# An antibody Fv against a clostridial ESAT-6-like protein

The target was an ESAT-6-like protein from Clostridium, possibly a single domain of it, and the binder was an antibody Fv.

Target sequence: MDFSVDPCKLREAEALYKESIDTLEDARIAINNSLKELREESWEGKTKDRFFDVVYLDWDKGLGEHIKKIEFLRCILSKVADKMETIESQGEAFGDRL

Starting design: VH: QVQLVQSGAEVKKPGSSVKVSCKASGGSTINLSISWVRQAPGQGLEWMGRINLSLNVVNYAQKFQGRVTITADKSTSTAYMELSSLRSEDTAVYYCARRDNDSPLLSGVLAYWGQGTLVTVSS VL: DIQMTQSPSSVSASVGDRVTITCRASQGITFYLAWYQQTPGKAPKLLIYAASSLQSGVPSRFSGSGSGTDFTLTISSLQPEDFATYYCQQNDRRPLTFGPGTKVDIK

Predicted complex (target, then binder):
């Protein structure tokens, strides 16, 4: 597979993934804060216990794992951008010596 | 034009608290985040924490966890930083700062700064 | 936390000189590095973001380079208004951290 990749566009894409990760982490915290208040209310019963002990906990774990996958993709983009810039710099230096 | 206007200088005694305000105007309020940075006399810059005004989510530097409280009033685009149990080492200029929203490359970059608020802690 | 160091801590230079300031991060931060200028009694002013991108309104004599852990701010021809302290700052991860600063004195 052969395509032209602009390192500047890769840096912008990586930065977008990083900003998305930060936004998702803020949203996760915001949801946890709102649900903390609901959990402290005096309503009781199996519905409350199931929601907080099973449903919400599974959702929160799942979101955390998705954030980790996005972090991994960001790391890959960062390494690709670094390699493209290094190749470009080395090509210029080698050409100058010839 | 983006402006961050802070409350005025304060003189405080050890053990008391101070609350500094920062009003943001003239820029996009979508994903508005305000950071707090302090600078002791003759010293460098130290990031204290930030608040996402849209989501009301706060992050603190570990050094300040437990003593600093950052809050906001979204309707007035104003952030507040309160530092408790003041010591003489807390004498510093306190800045609020925010990003420019034009590019994801500016996330975490402090493009706009308030004028600073001198807090003096003395007996 | 990522520690930032700067070198030199201060420099004296003449108008027209080329000034180079270096910044090192304790861990890789790719290109998430900003440079600020601070004149006495004033708030910091953003010069460079993303290691090498010039902020709007900043004179072209300022330039930034580097990636990973080693970064450089260059002033190609020092002007009298460039008397200030210069700080690097990483924005790769929280907490945001600043270098200790480099003071540029003009003779």
């Amino acid at each position: 597979m052969d395509f032209s990749v602009d390192p500047c566009k890769l840096r912008e894409a990586e930065a977008l993934y990083k900003e998305s990760i930060d936004t998702l982490e803020d949203a996760r915290i915001a949801i946890n804060n709102s649900l903390k208040e609901l959990r402290e209310e005096s309503w009781e019963g199996k519905t409350k216990d199931r929601f907080f002990d099973v449903v919400y906990l599974d959702w929160d774990k799942g979101l955390g794992e998705h954030i980790k996958k996005i972090e991994f993709l960001r790391c890959i983009l960062s390494k690709v951008a670094d390699k493209m810039e290094t190749i470009e710099s080395q090509g210029e230096a080698f050409g100058d010596r010839l | 034009q983006v402006q961050l206007v802070q409350s005025g200088a304060e003189v405080k005694k050890p053990g008391s608290s101070v609350k500094v305000s920062c009003k943001a105007s003239g820029g996009s309020t979508i994903n508005l985040s305000i950071s707090w940075v302090r600078q002791a006399p003759g010293q460098g810059l130290e990031w204290m924490g930030r608040i996402n005004l849209s989501l009301n989510v706060v992050n603190y530097a570990q050094k300040f966890q437990g003593r600093v409280t950052i809050t906001a009033d979204k309707s007035t685009s104003t952030a507040y930083m309160e530092l408790s149990s003041l010591r003489s080492e807390d004498t510093a200029v306190y800045y609020c700062a925010r990003r420019d929203n034009d590019s994801p490359l500016l996330s975490g970059v402090l493009a706009y700064w308030g004028q600073g608020t001198l807090v003096t802690v003395s007996s | 936390d990522i520690q930032m160091t700067q070198s030199p801590s201060s420099v004296s230079a003449s108008v027209g000189d080329r000034v180079t300031i270096t910044c090192r991060a304790s861990q890789g931060i790719t290109f998430y590095l900003a440079w600020y200028q601070q004149t006495p009694g004033k708030a910091p002013k953003l010069l460079i973001y993303a290691a090498s991108s010039l902020q709007s309104g900043v004179p072209s004599r300022f330039s930034g380079s580097g990636s990973g852990t080693d970064f450089t701010l260059t002033i190609s021809s020092l002007q009298p208004e460039d008397f200030a302290t210069y700080y690097c700052q990483q924005n790769d991860r929280r907490p945001l951290t600043f270098g200790p600063g480099t003071k540029v004195d003009i003779k």

All structures and outcomes were computed; none was measured. Numbering runs sequentially along each chain, not by an antibody convention. Residues labelled heavy-chain or light-chain belong to the binder, and all others to the target.

The starting design, which served as the first lead, lay across a helical, largely acidic surface. Heavy-chain Arg50 and Asn52 and light-chain Arg94 converged on target Asp26, with heavy-chain Leu55 and Val57 packed alongside. In CDR-H3, heavy-chain Arg99 paired with Glu19, while heavy-chain Pro104 and Leu105 covered the patch around Ala15. Light-chain Phe31 and Tyr32 lay over the stretch from Arg11 to Lys18, light-chain Asn91 made a backbone hydrogen bond to Lys18, and light-chain Asp92 paired with Arg74.

## 1. Heavy-chain Arg50 and light-chain Arg94

The mutant with glutamine in place of heavy-chain Arg50 and valine in place of light-chain Arg94 showed a loss in predicted affinity. Both arginines had formed salt bridges with target Asp26, and neither replacement carried a charge. The mutant could not be placed reliably, so the cost of stripping positive charge from around Asp26 remained an inference.

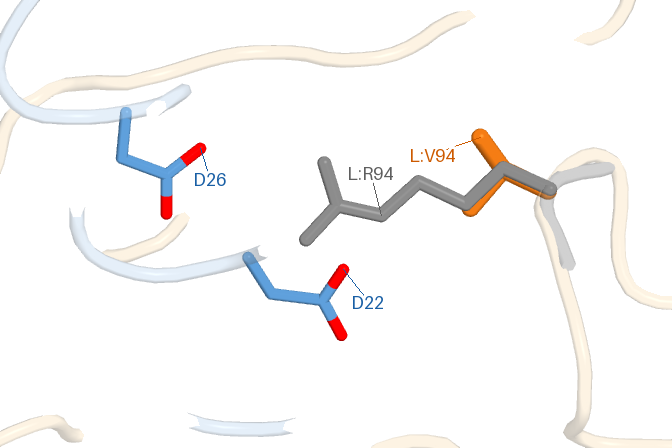
Valine in place of light-chain Arg94, overlaid on the earlier design's pose near Asp22 and Asp26, with the old side chain gray, the new one orange and target residues blue. Each close-up shows one of several predicted models, with close polar atoms joined by dashes; the discussion ignores those that don't recur across predictions.

## 2. Heavy-chain Pro104 and light-chain Asn91

With isoleucine in place of heavy-chain Pro104 and histidine in place of light-chain Asn91, the Fv was predicted to bind worse. The proline had rested on target Ala15 and Leu16, and the asparagine had bonded to Lys18. Both replacements were bulkier, but no dependable pose emerged to show whether either caused crowding.

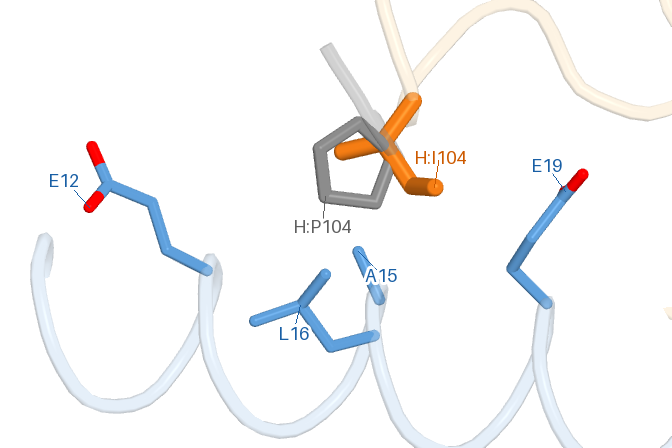
Isoleucine in place of heavy-chain Pro104, with target Glu12, Ala15, Leu16 and Glu19.

## 3. Heavy-chain Pro104

Alanine was put in place of heavy-chain Pro104, and predicted binding was essentially unchanged. Alanine kept the packing against target Ala15 and Leu16 and also touched Glu19. A small side chain apparently sufficed without the proline ring, though the starting design remained the current lead.

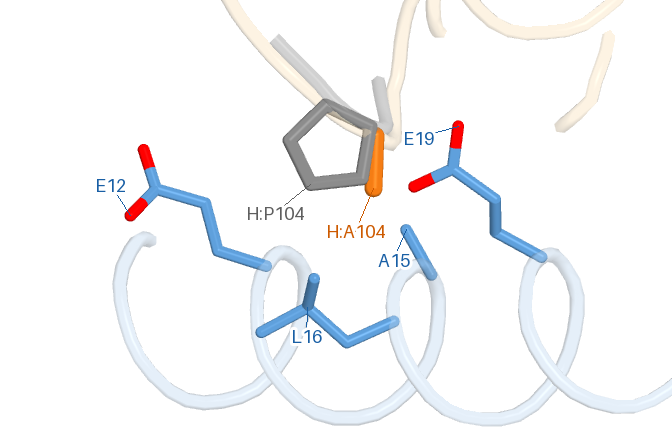
Alanine in place of heavy-chain Pro104, with target Glu12, Ala15, Leu16 and Glu19.

## 4. Heavy-chain Pro104 and light-chain Phe31

The mutant with aspartate in place of heavy-chain Pro104 and methionine in place of light-chain Phe31 fell short of the current lead in predicted binding. Aspartate still covered target Ala15 and Leu16 but brought its negative charge close to Glu19. Methionine kept the ring's contact with Arg11 and lost that with Glu14. Heavy-chain Ser107 gained a hydrogen bond to Asp22, while heavy-chain Leu105 left Glu12. Repulsion or thinner packing could have been responsible.

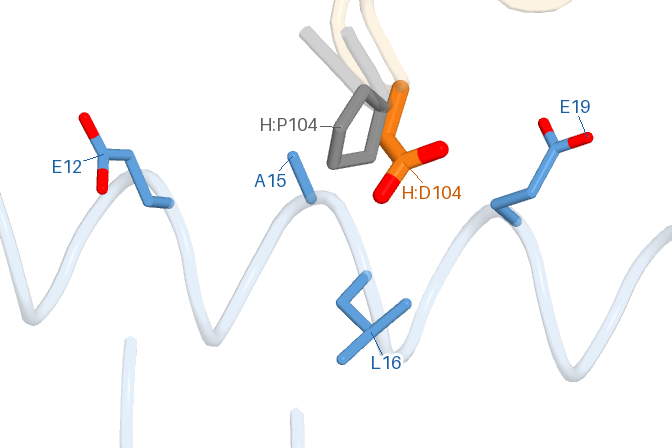
Aspartate in place of heavy-chain Pro104, with target Glu12, Ala15, Leu16 and Glu19.

## 5. Light-chain Asp92

For asparagine in place of light-chain Asp92, the prediction was no real change in binding. The salt bridge to target Arg74 became a neutral hydrogen bond, suggesting that negative charge was dispensable here. The change was not kept.

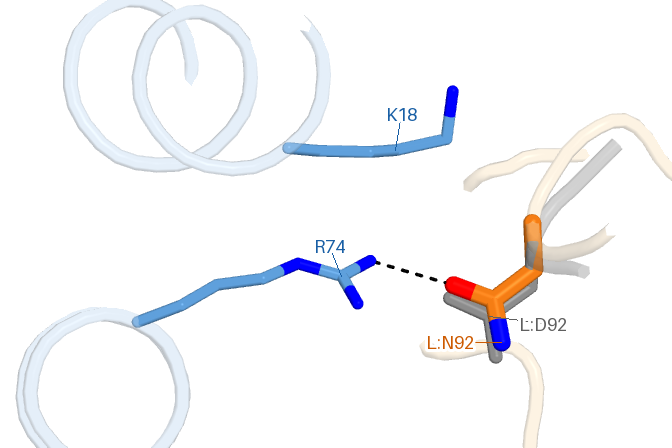
Asparagine in place of light-chain Asp92, with target Lys18 and Arg74.

## 6. Heavy-chain Val57 and light-chain Ala50

The Fv with threonine in place of heavy-chain Val57 and proline in place of light-chain Ala50 was predicted to bind far more weakly than the current lead. Valine had packed against target Asp26, Ile29 and Ala30, whereas alanine had only grazed Arg11. A hydroxyl may have suited the largely nonpolar patch poorly, or proline may have distorted CDR-L2. The pose was too uncertain to tell.

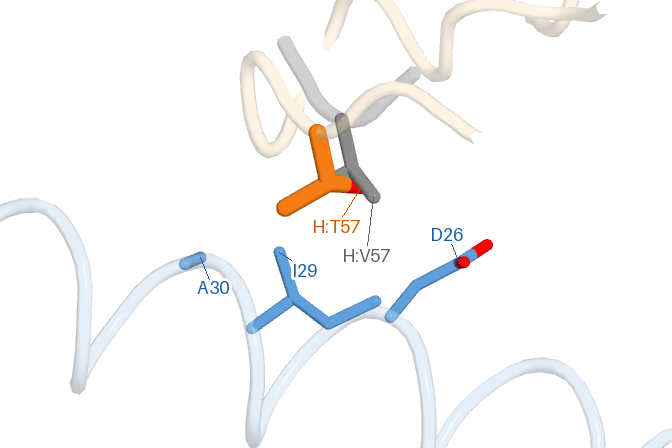
Threonine in place of heavy-chain Val57, with target Asp26, Ile29 and Ala30.

## 7. Light-chain Tyr32 and Asp92

Phenylalanine in place of light-chain Tyr32, with tyrosine in place of light-chain Asp92, gave a gain in computed affinity. Phenylalanine kept the packing on target Glu14, Ala15 and Lys18 but gave up the hydrogen bond to Glu14, which light-chain Thr30 now supplied. The new tyrosine traded the salt bridge with Arg74 for a hydrogen bond and packing, a natural fit because aromatic rings lie well against arginine. Light-chain Arg93 also paired with Glu71, and heavy-chain Ser107 settled against Glu19. This mutant became the current lead.

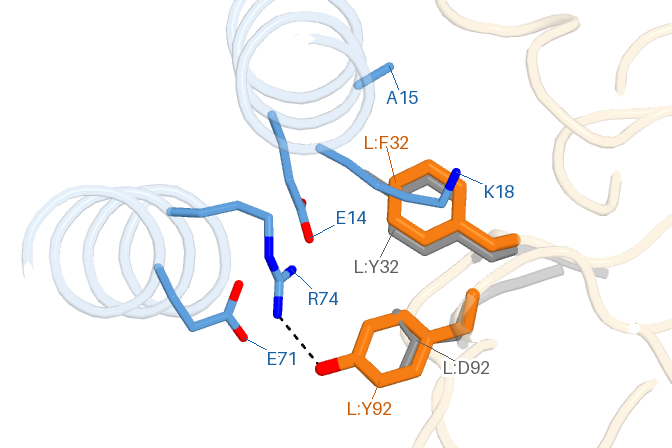
Phenylalanine in place of light-chain Tyr32 and tyrosine in place of light-chain Asp92, with target Glu14, Ala15, Lys18, Glu71 and Arg74.

## 8. Light-chain Arg94

The mutant with methionine in place of light-chain Arg94 was expected to bind about equally well. The salt bridge to target Asp26 disappeared, and methionine found no lasting contact. Heavy-chain Arg50 and Asn52 may have satisfied Asp26 by themselves, which hinted, without proof, that losing heavy-chain Arg50 had mattered more in the first mutant. The current lead kept its arginine.

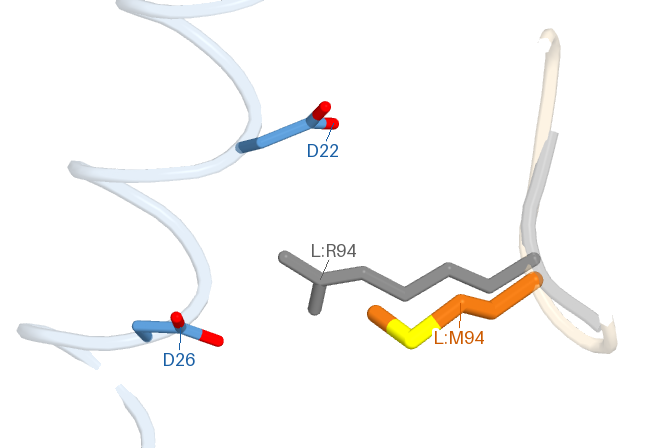
Methionine in place of light-chain Arg94, with target Asp22 and Asp26.

## 9. Light-chain Phe31

Tryptophan was put in place of light-chain Phe31, and predicted binding declined. The larger ring retained the packing on target Arg11 and Glu14, reached Ala15 and hydrogen-bonded to Glu14. These added contacts did not explain the result.

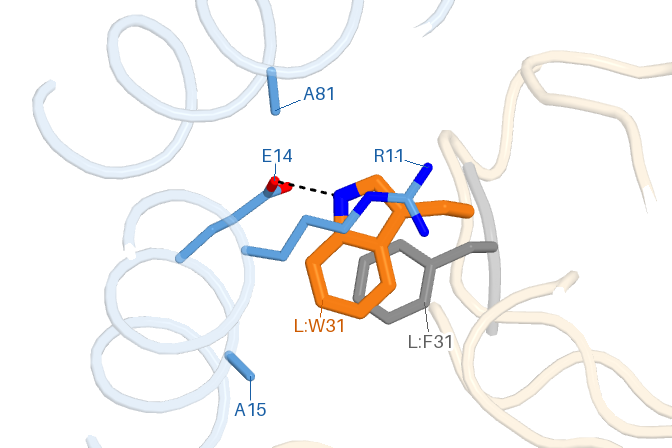
Tryptophan in place of light-chain Phe31, with target Arg11, Glu14, Ala15 and Ala81.

## 10. Heavy-chain Leu105 and light-chain Asn91

With histidine in place of heavy-chain Leu105 and tryptophan in place of light-chain Asn91, modelled binding underperformed the current lead. Histidine lay on target Ala15 and Leu16, where leucine had covered Glu12 and Ala15. Tryptophan preserved the backbone hydrogen bond to Lys18. Heavy-chain Pro104 lost its packing on Ala15 and Glu19, and heavy-chain Ser107 exchanged packing on Glu19 for a hydrogen bond. Either larger residue might have unseated CDR-H3.

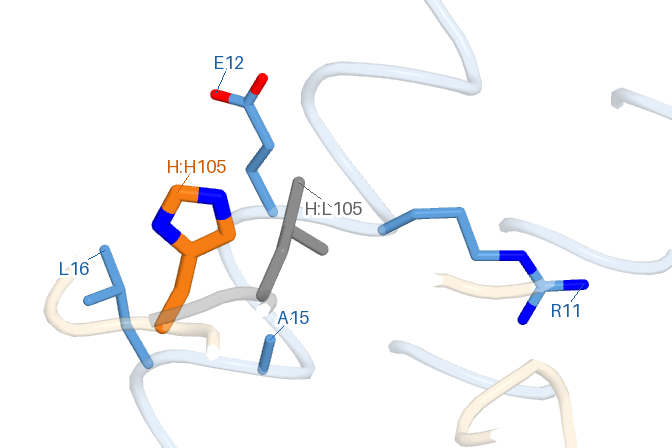
Histidine in place of heavy-chain Leu105, with target Arg11, Glu12, Ala15 and Leu16.

## 11. Light-chain Tyr92

The predicted effect of phenylalanine in place of light-chain Tyr92 was a gain in binding. The ring stayed against target Arg74 without the hydrogen bond, and heavy-chain Ser107 acquired a backbone hydrogen bond to Lys18. Packing thus seemed more valuable here than polar pairing, perhaps because a hydroxyl must shed water to bind. The mutant became the current lead.

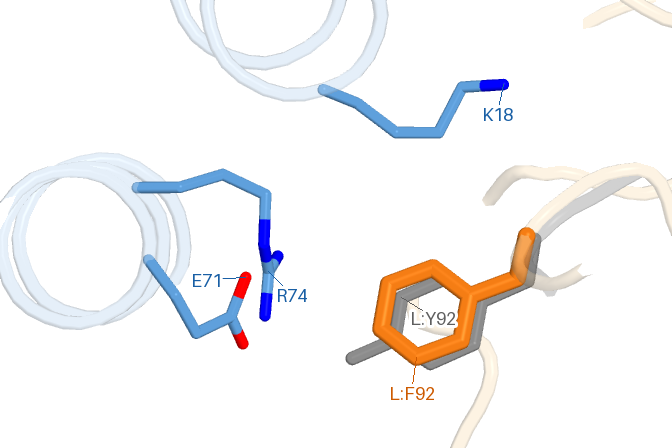
Phenylalanine in place of light-chain Tyr92, with target Lys18, Glu71 and Arg74.

## 12. Light-chain Thr30

The Fv with leucine in place of light-chain Thr30 fell far below the current lead in predicted affinity. Threonine had hydrogen-bonded to target Glu14; leucine merely brushed Glu14, Arg74 and Ser78. Light-chain Phe32 also lost its packing on Glu14, and a new backbone hydrogen bond between light-chain Ala50 and Arg11 did not compensate. This polar niche appeared to need a small hydrogen-bond donor.

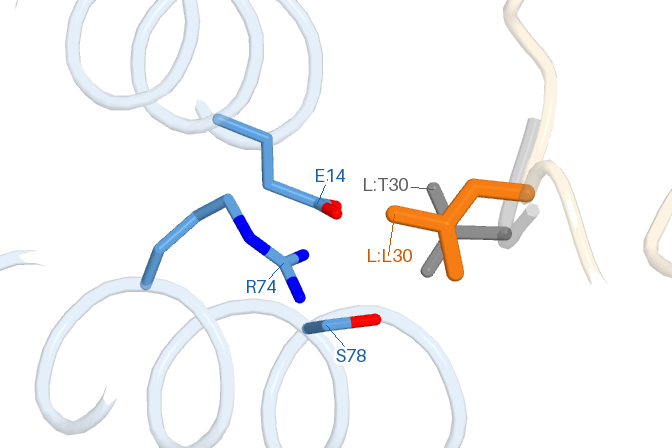
Leucine in place of light-chain Thr30, with target Glu14, Arg74 and Ser78.

## 13. Heavy-chain Pro104 and light-chain Phe31

Serine in place of heavy-chain Pro104, with glutamine in place of light-chain Phe31, left computed affinity about the same. Serine kept target Ala15, lost Leu16 and hydrogen-bonded to Glu19. Glutamine still packed on Arg11 and formed hydrogen bonds to its backbone and to Glu14, while heavy-chain Leu105 slipped off Glu12. New polar bonds may have balanced lost packing. Neither change was carried forward.

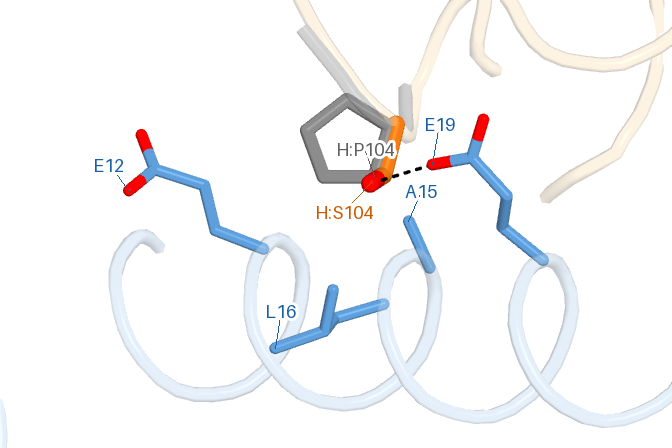
Serine in place of heavy-chain Pro104, with target Glu12, Ala15, Leu16 and Glu19.

## 14. Light-chain Phe32

The mutant with tyrosine in place of light-chain Phe32 was predicted to bind worse. The restored hydroxyl bonded to target Glu14, but the ring left Glu14 and Ala15, keeping only Lys18. Although light-chain Phe92 gained contact with Lys18, light-chain Thr30 lost its bond to Glu14 and heavy-chain Ser107 its bond to Lys18. The hydroxyl apparently displaced a better arrangement, suggesting that phenylalanine had contributed to the seventh mutant's gain.

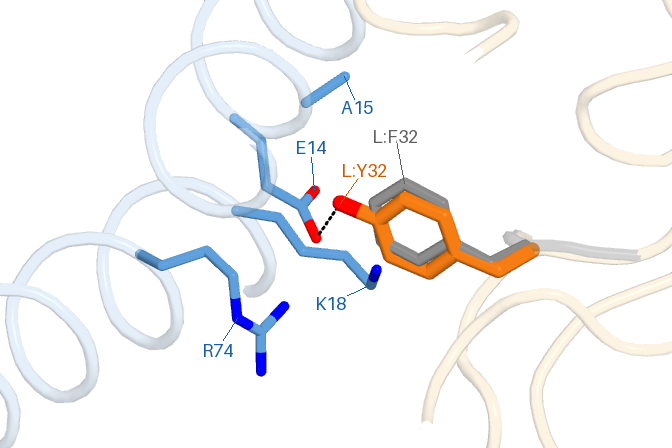
Tyrosine in place of light-chain Phe32, with target Glu14, Ala15, Lys18 and Arg74.

## 15. Heavy-chain Pro104 and Ser107

Aspartate was put in place of heavy-chain Pro104 and alanine in place of heavy-chain Ser107, and predicted binding weakened. Aspartate kept the packing on target Ala15 and Leu16 but again sat near the like charge of Glu19. Serine had made a backbone hydrogen bond to Lys18 and packed on Glu19, whereas alanine scarcely reached either. Repulsion fitted both mutants with aspartate here, but it was never tested alone.

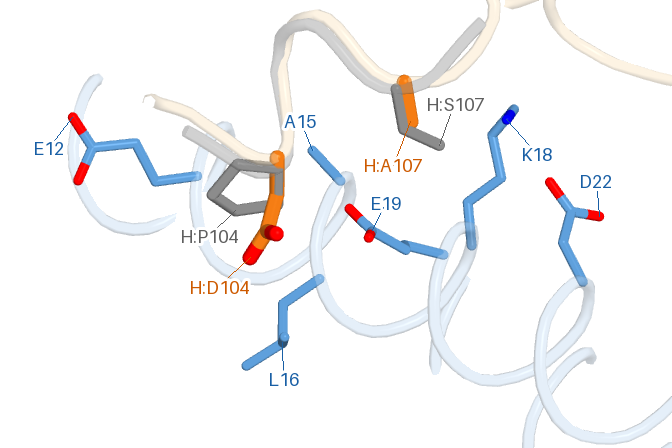
Aspartate in place of heavy-chain Pro104 and alanine in place of heavy-chain Ser107, with target Glu12, Ala15, Leu16, Lys18, Glu19 and Asp22.

## 16. Heavy-chain Leu55 and light-chain Thr30

With phenylalanine in place of heavy-chain Leu55 and serine in place of light-chain Thr30, modelled binding surpassed the current lead. Leucine had packed only on target Asp26; the ring spread over Thr23, Asp26, Ala27 and Ala30, where short side chains presumably left room. Serine kept the hydrogen bond to Glu14 and added bonds to Arg11 and Ser78. An unfavorable approach of light-chain Arg93 to Arg74 also vanished. Both changes were kept, though their shares of the gain could not be separated.

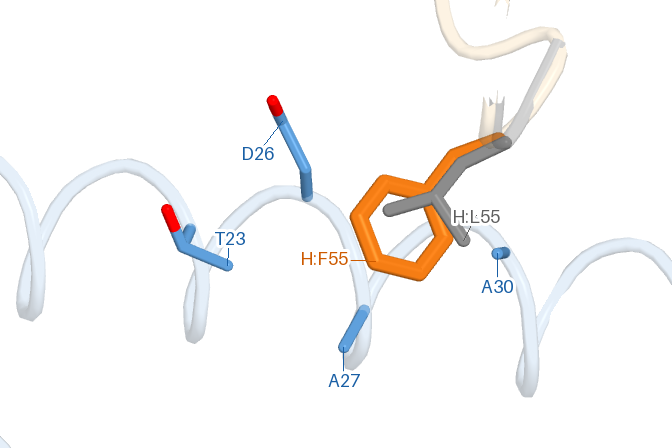
Phenylalanine in place of heavy-chain Leu55, with target Thr23, Asp26, Ala27 and Ala30.

## The final design and the target's preferences

The sixteenth mutant was the best overall, with far better predicted binding than the start and an interface modelled with moderate confidence. Its accumulated changes were heavy-chain Phe55 and light-chain Ser30, Phe32 and Phe92.

Final design: VH: QVQLVQSGAEVKKPGSSVKVSCKASGGSTINLSISWVRQAPGQGLEWMGRINLSFNVVNYAQKFQGRVTITADKSTSTAYMELSSLRSEDTAVYYCARRDNDSPLLSGVLAYWGQGTLVTVSS VL: DIQMTQSPSSVSASVGDRVTITCRASQGISFFLAWYQQTPGKAPKLLIYAASSLQSGVPSRFSGSGSGTDFTLTISSLQPEDFATYYCQQNFRRPLTFGPGTKVDIK

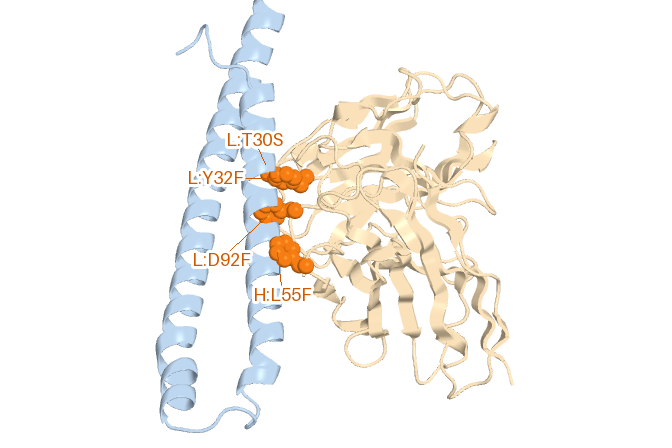
The final complex, with the target pale blue, the binder pale orange and side chains that differ from the start as orange spheres.

The predictions favored a small hydroxyl-bearing residue at light-chain position 30 to bond with target Glu14, and phenylalanine over tyrosine at light-chain positions 32 and 92, against the Glu14–Lys18 stretch and Arg74 respectively. Less certainly, they favored an aromatic ring at heavy-chain position 55 and nonpolar valine at 57, covering the helix from Thr23 to Ala30. Heavy-chain position 104 accepted small, uncharged residues. Heavy-chain Arg50 and Arg99 stayed paired with Asp26 and Glu19, though neither was tested alone, while the charge at light-chain position 94 appeared optional.

The predictions argued against leucine at light-chain position 30 and tryptophan at 31. From paired changes only, they also cautioned against an acid facing Glu19, removing both arginines from Asp26, bulkier residues at light-chain position 91, histidine at heavy-chain 105, alanine at heavy-chain 107, and threonine at heavy-chain 57 combined with proline at light-chain 50.